# Fitting a nanobody to an acidic helical surface

This site poses a problem of mixed chemistry. Its helices present Leu29, Leu51, Ala52 and Gly55 beside an acidic run of Glu56, Glu58, Glu59 and Asp60, with Arg67 and Glu70 further along. A binder has to cover nonpolar surface without stranding charges away from water. The target is a putative integron gene cassette protein from an uncultured bacterium, and the binder is a nanobody. All structures and binding effects here are a model's predictions, not measurements.

Target sequence: MISNVRRLTQAMASDSQIASVQRLQALFLKLHAIVSSEGGKNLVRNVSHILAILGEAEEDPALSAERVAEARGFYRSMSVVKGEFAEFHIWREDFNERLELNQPLEAIRESIWKEFESHV

Starting nanobody: QVQLQESGGGLVQAGGSLRLSCAASGSWYIIYLWGWYRQAPGKEREQVAGIFRNGRTKYADSVKGRFTISRDNDTVYLQMNSLKPEDTAVYYCAARGYQLTRGGLRQDYWGQGTQVTVSS

The predicted pose of the binder on its target:
Amino acid sequence: MISNVRRLTQAMASDSQIASVQRLQALFLKLHAIVSSEGGKNLVRNVSHILAILGEAEEDPALSAERVAEARGFYRSMSVVKGEFAEFHIWREDFNERLELNQPLEAIRESIWKEFESHV
Amino acid sequence: QVQLQESGGGLVQAGGSLRLSCAASGSWYIIYLWGWYRQAPGKEREQVAGIFRNGRTKYADSVKGRFTISRDNDTVYLQMNSLKPEDTAVYYCAARGYQLTRGGLRQDYWGQGTQVTVSS
């Protein structure tokens, strides 16, 4: 009975982990587009690095949790370094335009944070 | 788009060595996995070796200890030592990554192949 429950649990965790990797890929691709347009080369390089880690996680499900943890650690590190992603926002002279352009960025940040805090 | 170009194939005596190279060119991509594949006449294409962006490698059992994959930026190499007649095949360079111009979907890229012939 325990082996059957473990098998089902492992199958559900594997499906949930694959979905989590794919959601993270989608979020970081959106972030990549924003930083490519509005950020600097350091931000583009850092987001590209996270995307590569997530690509490896997709390719090798056995190492997926380890790769996601690696991506999470790198994201947290880049999010606390002063003068980089922590302070990144889209600047416009017009307040309404600035608000409008930053709403998607802040939604992406929130979604990434939530995804990295959930475990599967 | 990504274009892959192989070089270094040819005819070699059994026990000899060859070094294959594959250069990636193009723009708007993030590659996270490179590989070498081979196809002998009448056989299915098989993976020979792979290397992730972080340096982790994988090898087919039939080539372990004889072949070495390595990477310098977007150029990947396959050093083939102690070659055997059964290594005779067309060798293809392949890459997996994100194509950024179409929403960042994962795509596979293939070279045109290079012939390796190992004579007795």
């Amino acid at each position: 009975m325990i082996s059957n429950v473990r098998r089902l649990t492992q199958a559900m965790a594997s499906d949930s982990q694959i979905a989590s990797v794919q959601r993270l890929q989608a979020l970081f691709l959106k972030l990549h587009a924003i930083v490519s347009s509005e950020g600097g080369k350091n931000l583009v390089r850092n987001v590209s690095h996270i995307l590569a880690i997530l690509g490896e996680a997709e390719e090798d499900p056995a190492l997926s949790a380890e790769r996601v943890a690696e991506a999470r650690g790198f994201y947290r590190s880049m999010s606390v370094v002063k003068g980089e992603f922590a302070e990144f926002h889209i600047w416009r002279e017009d307040f309404n335009e600035r608000l409008e352009l930053n709403q998607p960025l802040e939604a992406i940040r929130e979604s990434i944070w939530k995804e990295f805090e959930s475990h599967v | 788009q990504v274009q892959l170009q192989e070089s270094g194939g040819g005819l070699v005596q059994a026990g000899g060595s060859l070094r294959l190279s594959c250069a990636a060119s193009g723009s708007w991509y993030i590659i996270y996995l490179w590989g070498w594949y081979r196809q002998a006449p009448g056989k299915e294409r098989e993976q020979v070796a792979g290397i992730f962006r972080n340096g982790r490698t994988k090898y087919a059992d039939s080539v372990k200890g004889r072949f070495t994959i390595s990477r310098d930026n977007d150029t990947v190499y396959l050093q083939m030592n102690s070659l055997k007649p059964e290594d005779t095949a067309v060798y293809y360079c392949a890459a997996r990554g994100y194509q950024l111009t179409r929403g960042g979907l994962r795509q596979d890229y293939w070279g045109q192949g290079t012939q390796v012939t190992v004579s007795s």

Numbering is sequential along each chain and follows no antibody scheme. A script chooses the replacements, always in the binder, and each design is compared with the incumbent, the best so far.

## 1. Tyr32 and Phe52

The first design changes tyrosine 32 to glutamine and phenylalanine 52 to isoleucine. Tyr32, in CDR1, lies against the target's Ala52, Gly55 and Glu59, while Phe52, in CDR2, covers its Glu56 and Glu59. This variant is predicted to bind far less tightly than the starting nanobody. No reliable complex emerges. Losing two broad rings is a plausible cause, though their shares cannot be separated.

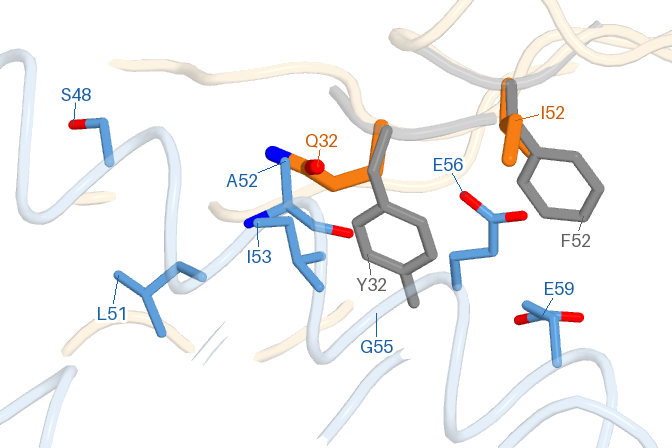
Tyrosine 32 to glutamine and phenylalanine 52 to isoleucine, overlaid on the earlier pose, with old side chains gray, new ones orange and target residues, including Ala52, Glu56 and Glu59, blue. Here and below, any dashes link polar atoms that lie close in one sampled model; the text counts only contacts that most of the models share.

## 2. Tyr32 and Arg106

Next come tyrosine 32 to arginine and, in CDR3, arginine 106 to glutamate. Tyr32 covers the helix around target Gly55, and Arg106 forms a salt bridge with target Glu58. The variant is expected to bind much worse, and its placement is uncertain. Glutamate could repel Glu58, but the missing ring may matter as much.

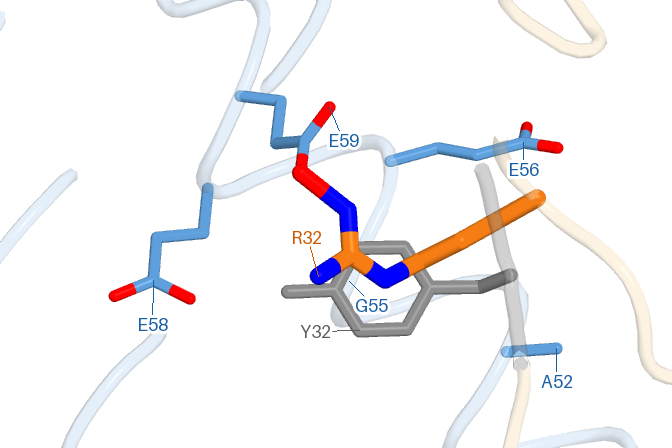
Tyrosine 32 to arginine, near target Ala52, Gly55 and Glu59.

## 3. Leu100

Changing leucine 100 to tyrosine alters the CDR3 residue that rests on target His32. Predicted affinity is severely compromised. There is no trustworthy pose to inspect, but a longer, rigid ring with a hydroxyl may not fit where leucine does.

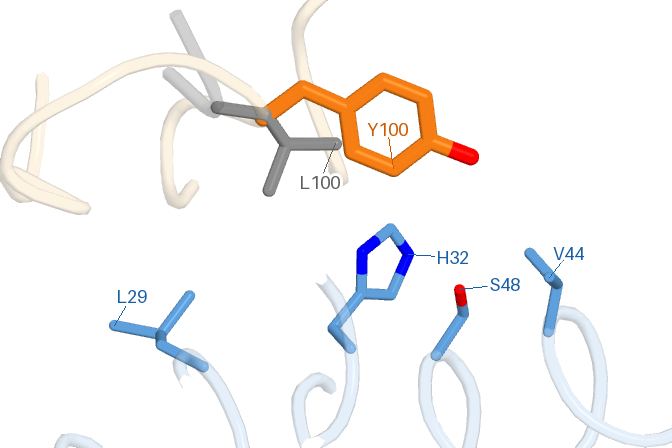
Leucine 100 to tyrosine, overlaid on the earlier pose near target Leu29 and His32.

## 4. Tyr98 and Arg106

This design pairs tyrosine 98 to valine with arginine 106 to glycine. Arg106 pairs with target Glu58. Tyr98, also in CDR3, contacts the target's Leu29 and Leu51 and hydrogen-bonds to its Gln25 and the backbone of Leu51 and Gly55. The replacements sharply reduce expected affinity. The binder shifts, Val98 retains only Leu51, and Gly106 has no lasting partner. Losing the hydrogen bonds and salt bridge together likely accounts for the drop.

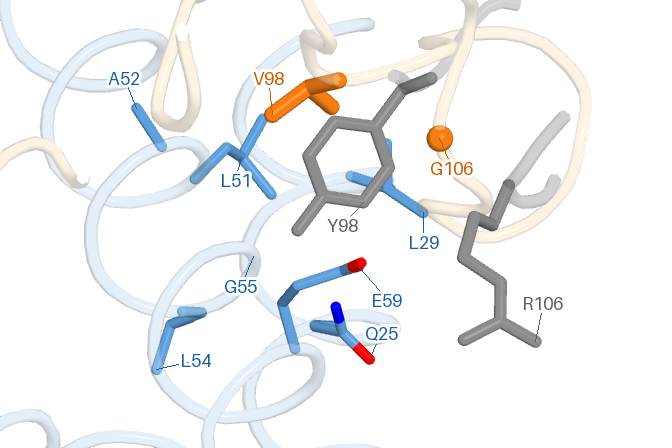
Tyrosine 98 to valine and arginine 106 to glycine, with target Gln25, Leu29 and Leu51.

## 5. Asn54

In CDR2, asparagine 54 to tyrosine replaces a residue hydrogen-bonded to target Glu56. Taken alone, this change is predicted to tighten binding. In a shifted pose, Tyr54 hydrogen-bonds to the target's Asp60 and, through its backbone, to Glu56, while lying against Glu56, Leu63 and Arg67. The added coverage seems to outweigh the salt bridge that binder Arg56 loses with Glu56. This design becomes the incumbent.

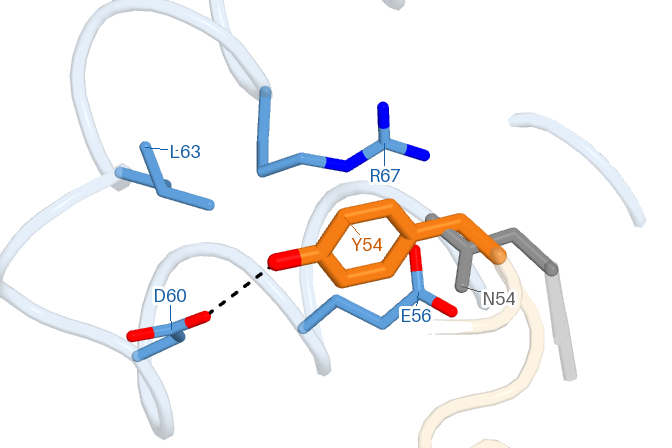
Asparagine 54 to tyrosine, among target Glu56, Asp60, Leu63 and Arg67.

## 6. Tyr32 and Tyr54

Here we have tyrosine 32 to phenylalanine and tyrosine 54 to arginine. Tyr32 now touches the target's Ala52, Gly55, Glu56 and Glu59, and Tyr54 spans Glu56 to Arg67. The variant is expected to bind about equally well. Phe32 keeps most of the ring contacts. Arg54 trades tyrosine's contacts for a salt bridge with target Glu70, close to the positive Arg67, so gains and losses may cancel. The incumbent stays.

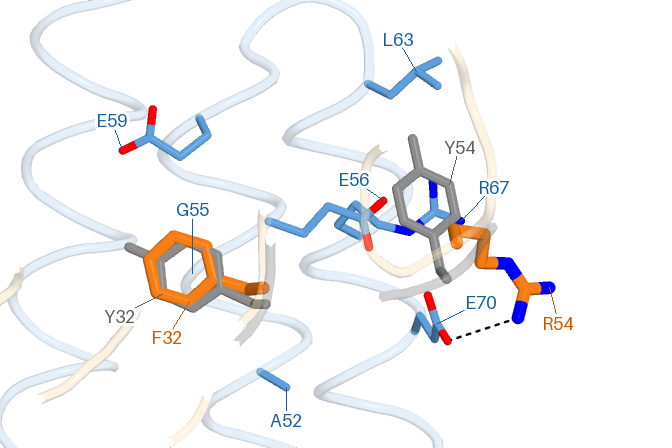
Tyrosine 32 to phenylalanine and tyrosine 54 to arginine, with target Ala52, Gly55, Arg67 and Glu70.

## 7. Tyr32 and Tyr98

Tyrosine 32 to arginine accompanies tyrosine 98 to glutamine. The original rings meet the same target helix, at Ala52 and Leu51 respectively. Modelled affinity is badly compromised, and no dependable pose is found. Flexible polar chains are presumably poor covers for this surface, though either replacement could be responsible.

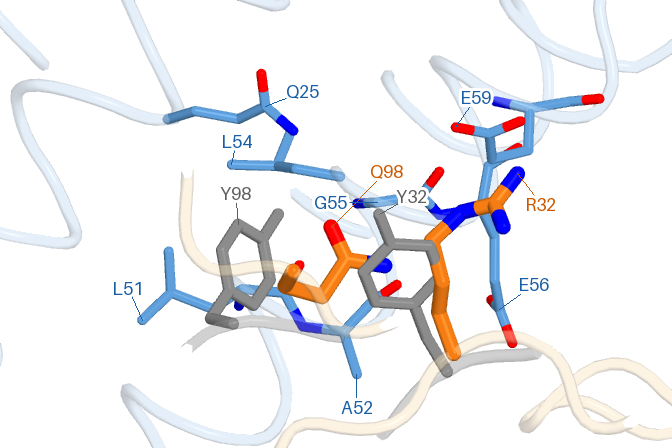
Tyrosine 32 to arginine and tyrosine 98 to glutamine, overlaid on the earlier pose near target Leu51, Ala52 and Gly55.

## 8. Tyr29

Tyrosine 29 to glutamate changes a CDR1 residue with no persistent target contact. The replacement is predicted to be roughly neutral for affinity. Glu29 also finds no partner, although binder Arg53 gains a hydrogen bond to target His49. The new charge is probably tolerated because it stays outside the interface. It is not carried forward.

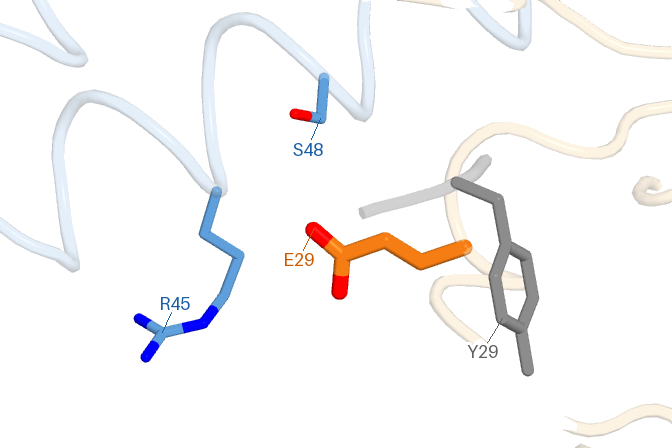
Tyrosine 29 to glutamate near target Arg45 and Ser48, with the old binder overlaid on the new pose.

## 9. Arg53 and Arg106

The replacements are arginine 53 to leucine and arginine 106 to lysine. Arg53, in CDR2, makes a backbone hydrogen bond to target Glu56, and Arg106 pairs with target Glu58. This design is predicted to bind about as tightly as the incumbent. The pose shifts, Leu53 settles on the target's Ala52, and Lys106 keeps the salt bridge while hydrogen-bonding to Gln25. Either positive side chain appears adequate at 106. Neither change is kept.

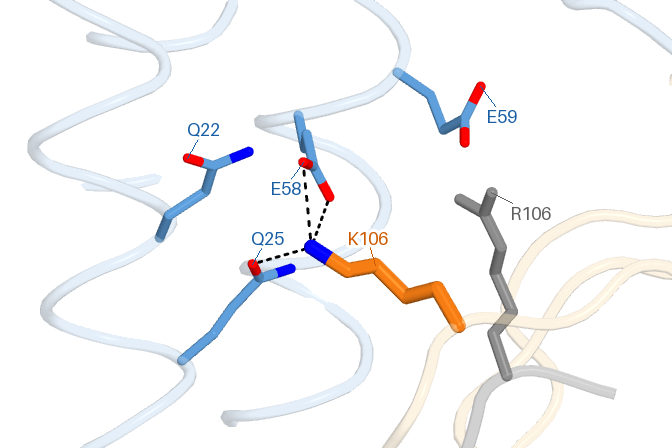
Arginine 106 to lysine, near target Gln25 and Glu58.

## 10. Leu33 and Leu100

Leucine 33 to phenylalanine, in CDR1, joins leucine 100 to phenylalanine. The leucines touch target Glu59 and His32, respectively. The variant is expected to bind worse. Both rings keep those partners, and Phe100 adds the target's Leu29 and Leu51, while binder Ile30 leaves Leu51 and Tyr54 leaves Leu63. The extra bulk may disturb the fit, but the contacts offer no clear explanation.

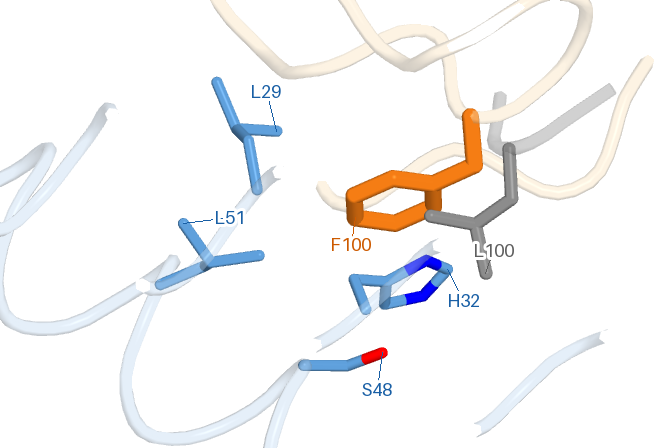
Leucine 100 to phenylalanine, among target Leu29, His32 and Leu51.

## 11. Tyr98

Tyrosine 98 to histidine alone tests the ring that touches target Leu29 and Leu51 and hydrogen-bonds to Gln25 and the helix backbone. Computed affinity falls steeply, with no credible pose. Histidine is aromatic but shorter and more polar, and probably cannot bridge the same partners.

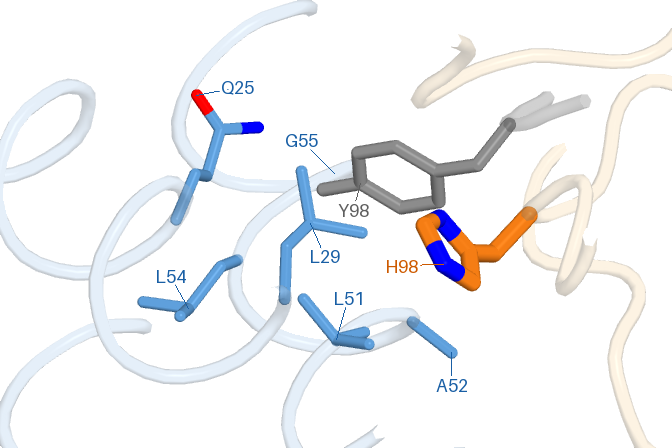
Tyrosine 98 to histidine, near target Gln25, Leu29 and Leu51.

## 12. Tyr98

Tyrosine 98 to asparagine puts a small amide into the same network of target leucines and hydrogen bonds. The replacement greatly reduces predicted affinity, again leaving the complex uncertain. Hydrogen-bonding ability seems insufficient without tyrosine's reach and nonpolar face.

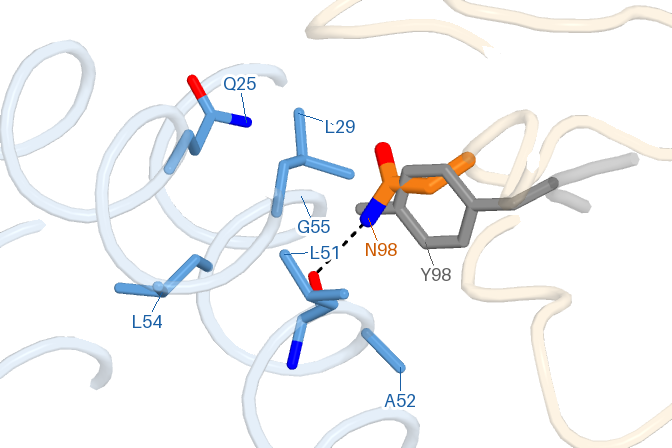
Tyrosine 98 to asparagine, near target Gln25, Leu51 and Gly55.

## 13. Phe52 and Tyr54

This design combines phenylalanine 52 to asparagine with tyrosine 54 to glycine. Both rings meet the target's Glu56 and Asp60, with Phe52 also reaching Glu59 and Tyr54 reaching Leu63 and Arg67. The variant is predicted to bind less tightly than the incumbent. In a shifted pose, both new residues contact only Glu56, glycine through its backbone. Binder Arg53 gains a salt bridge there, apparently too little to offset the lost coverage.

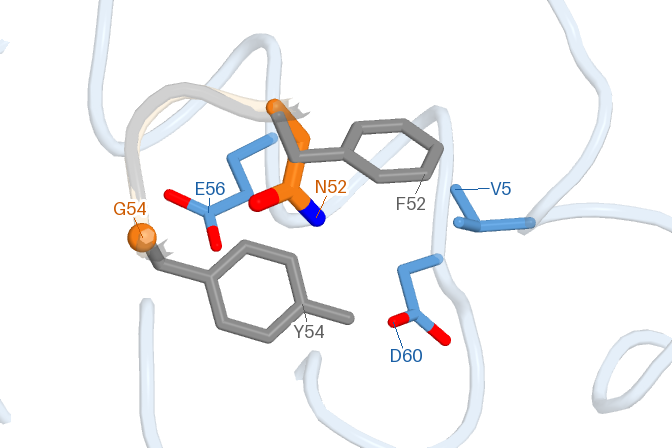
Phenylalanine 52 to asparagine and tyrosine 54 to glycine near target Glu56 and Asp60, with the old binder overlaid on the new pose.

## 14. Trp28 and Arg96

Tryptophan 28 to leucine comes with arginine 96 to lysine. Trp28, in CDR1, has no stable target contact, while Arg96, in CDR3, forms a salt bridge with target Glu59. The variant is expected to bind better. Leu28 remains unengaged and Lys96 keeps the same bridge, so the contacts neither explain the gain nor assign it to one replacement. Both join Tyr54 in the new incumbent.

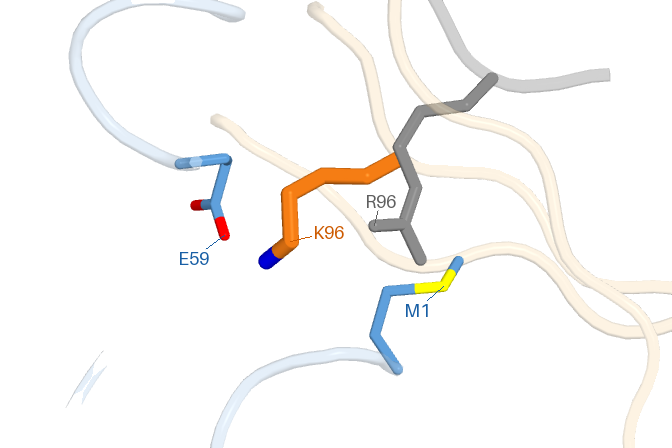
Arginine 96 to lysine, near target Met1 and Glu59.

## 15. Ile30 and Tyr54

Next are isoleucine 30 to lysine and tyrosine 54 to lysine. Ile30, in CDR1, rests on the target's Ser48, Leu51 and Ala52, and Tyr54 on Glu56, Leu63 and Arg67. Expected affinity is heavily compromised. The binder shifts, Lys30 keeps only Ser48, and Tyr98 loses its target Leu29 contact and Leu51 hydrogen bond. Lys54 pairs with Glu70 near Arg67, much as arginine does in design 6. That casts suspicion on the charge at 30, without isolating it.

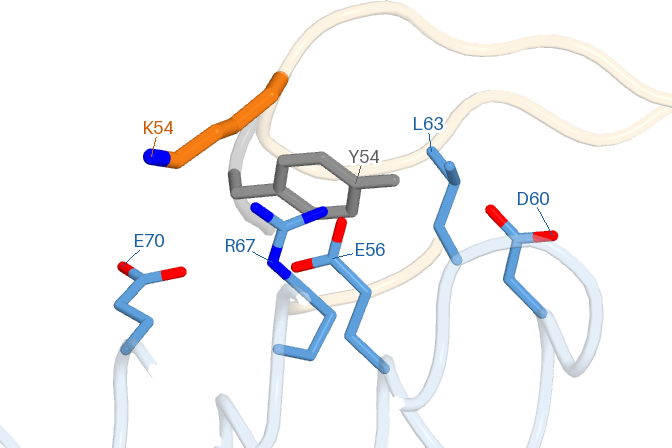
Tyrosine 54 to lysine, with target Glu56, Arg67 and Glu70.

## 16. Phe52 and Leu100

Phenylalanine 52 to leucine is paired with leucine 100 to histidine. Phe52 covers the target's Glu56, Glu59 and Asp60, and Leu100 touches its His32. Together the replacements strongly reduce modelled affinity. The pose moves, Leu52 retains only Glu56, and His100 meets target Arg45 instead of His32. Weakened packing at both positions may let the binder slide.

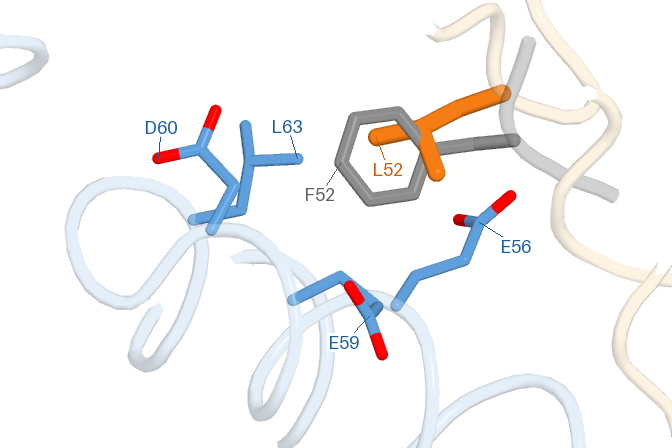
Phenylalanine 52 to leucine, beside target Glu56, Glu59 and Asp60.

## 17. Leu33 and Tyr98

Here leucine 33 to tyrosine accompanies tyrosine 98 to arginine. Leu33 touches target Glu59, while Tyr98 engages Gln25, Leu29, Leu51 and Gly55. This design is predicted to bind far less tightly than the incumbent. In the shifted complex, Tyr33 has no consistent contact. Arg98 hydrogen-bonds to Gln25 and pairs with Glu58, but leaves the leucines and backbone. A salt bridge seems a poor exchange for these, though Tyr33 may contribute.

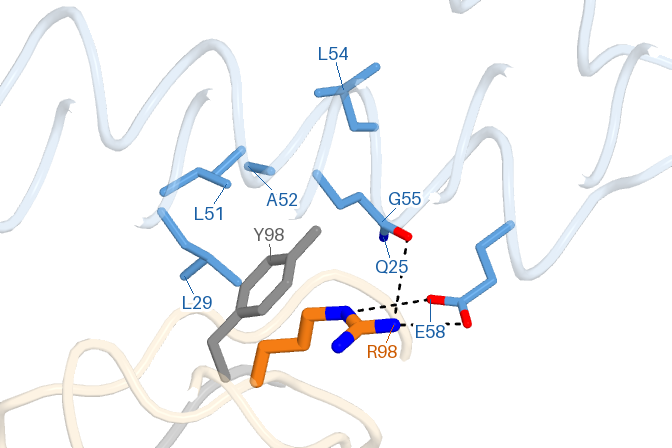
Tyrosine 98 to arginine, with target Gln25, Leu51 and Glu58.

## 18. Tyr32 and Tyr54

Tyrosine 32 to phenylalanine and tyrosine 54 to arginine return, now alongside Leu28 and Lys96. Tyr32 touches the target's Ala52, Gly55 and Glu56, and Tyr54 its Glu56, Asp60, Leu63 and Arg67. The variant is expected to bind better and becomes the incumbent. Phe32 holds Ala52 and Gly55. Arg54, though still near Arg67, now lies on Ile53 and bridges both Glu56 and Glu70, while binder Lys58 gains a salt bridge with target Glu59. Fuller charge pairing may explain the contrast with design 6, although neither replacement is tested alone.

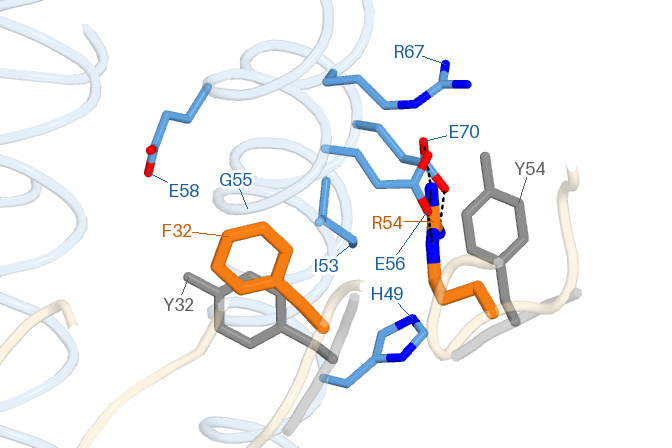
Tyrosine 32 to phenylalanine and tyrosine 54 to arginine near target Ile53, Gly55, Glu56 and Glu70, with the old binder overlaid on the new pose.

## What this target wants

Design 18 is the best overall, with a confidently modelled interface and far better predicted binding than the start. It carries Leu28, Phe32, Arg54 and Lys96.

Final nanobody: QVQLQESGGGLVQAGGSLRLSCAASGSLYIIFLWGWYRQAPGKEREQVAGIFRRGRTKYADSVKGRFTISRDNDTVYLQMNSLKPEDTAVYYCAAKGYQLTRGGLRQDYWGQGTQVTVSS

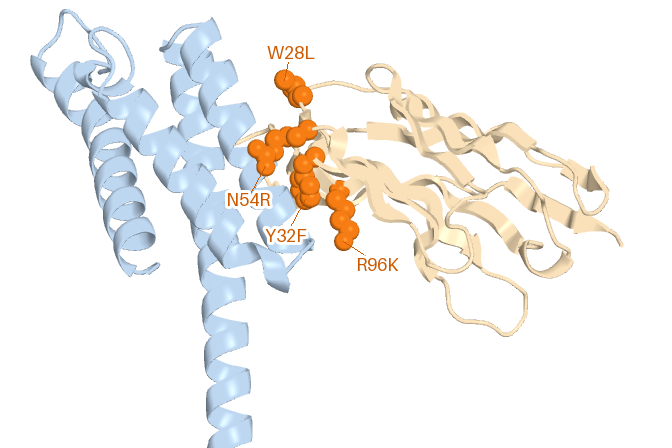
The final complex, with the target pale blue, the binder pale orange and side chains that differ from the start as orange spheres.

The predictions most clearly favor tyrosine at binder position 98, combining nonpolar contact with hydrogen bonds. They also favor leucine at 100 against target His32. Evidence from paired replacements supports Ile30, Leu33, a ring at 32 over target Ala52 and Gly55, and Phe52 across target Glu56 and Glu59.

The acidic surface appears to want positive partners: binder Arg56 for Glu56 and Asp60, Lys58 and Lys96 for Glu59, and arginine or lysine at 106 for Glu58. Position 54 suits tyrosine or, depending on the rest of the binder, an arginine reaching Glu56 and Glu70.

The predictions argue against shrinking the contact rings, enlarging the contact leucines, or adding charge at 30, 32 or 98, however acidic the neighborhood.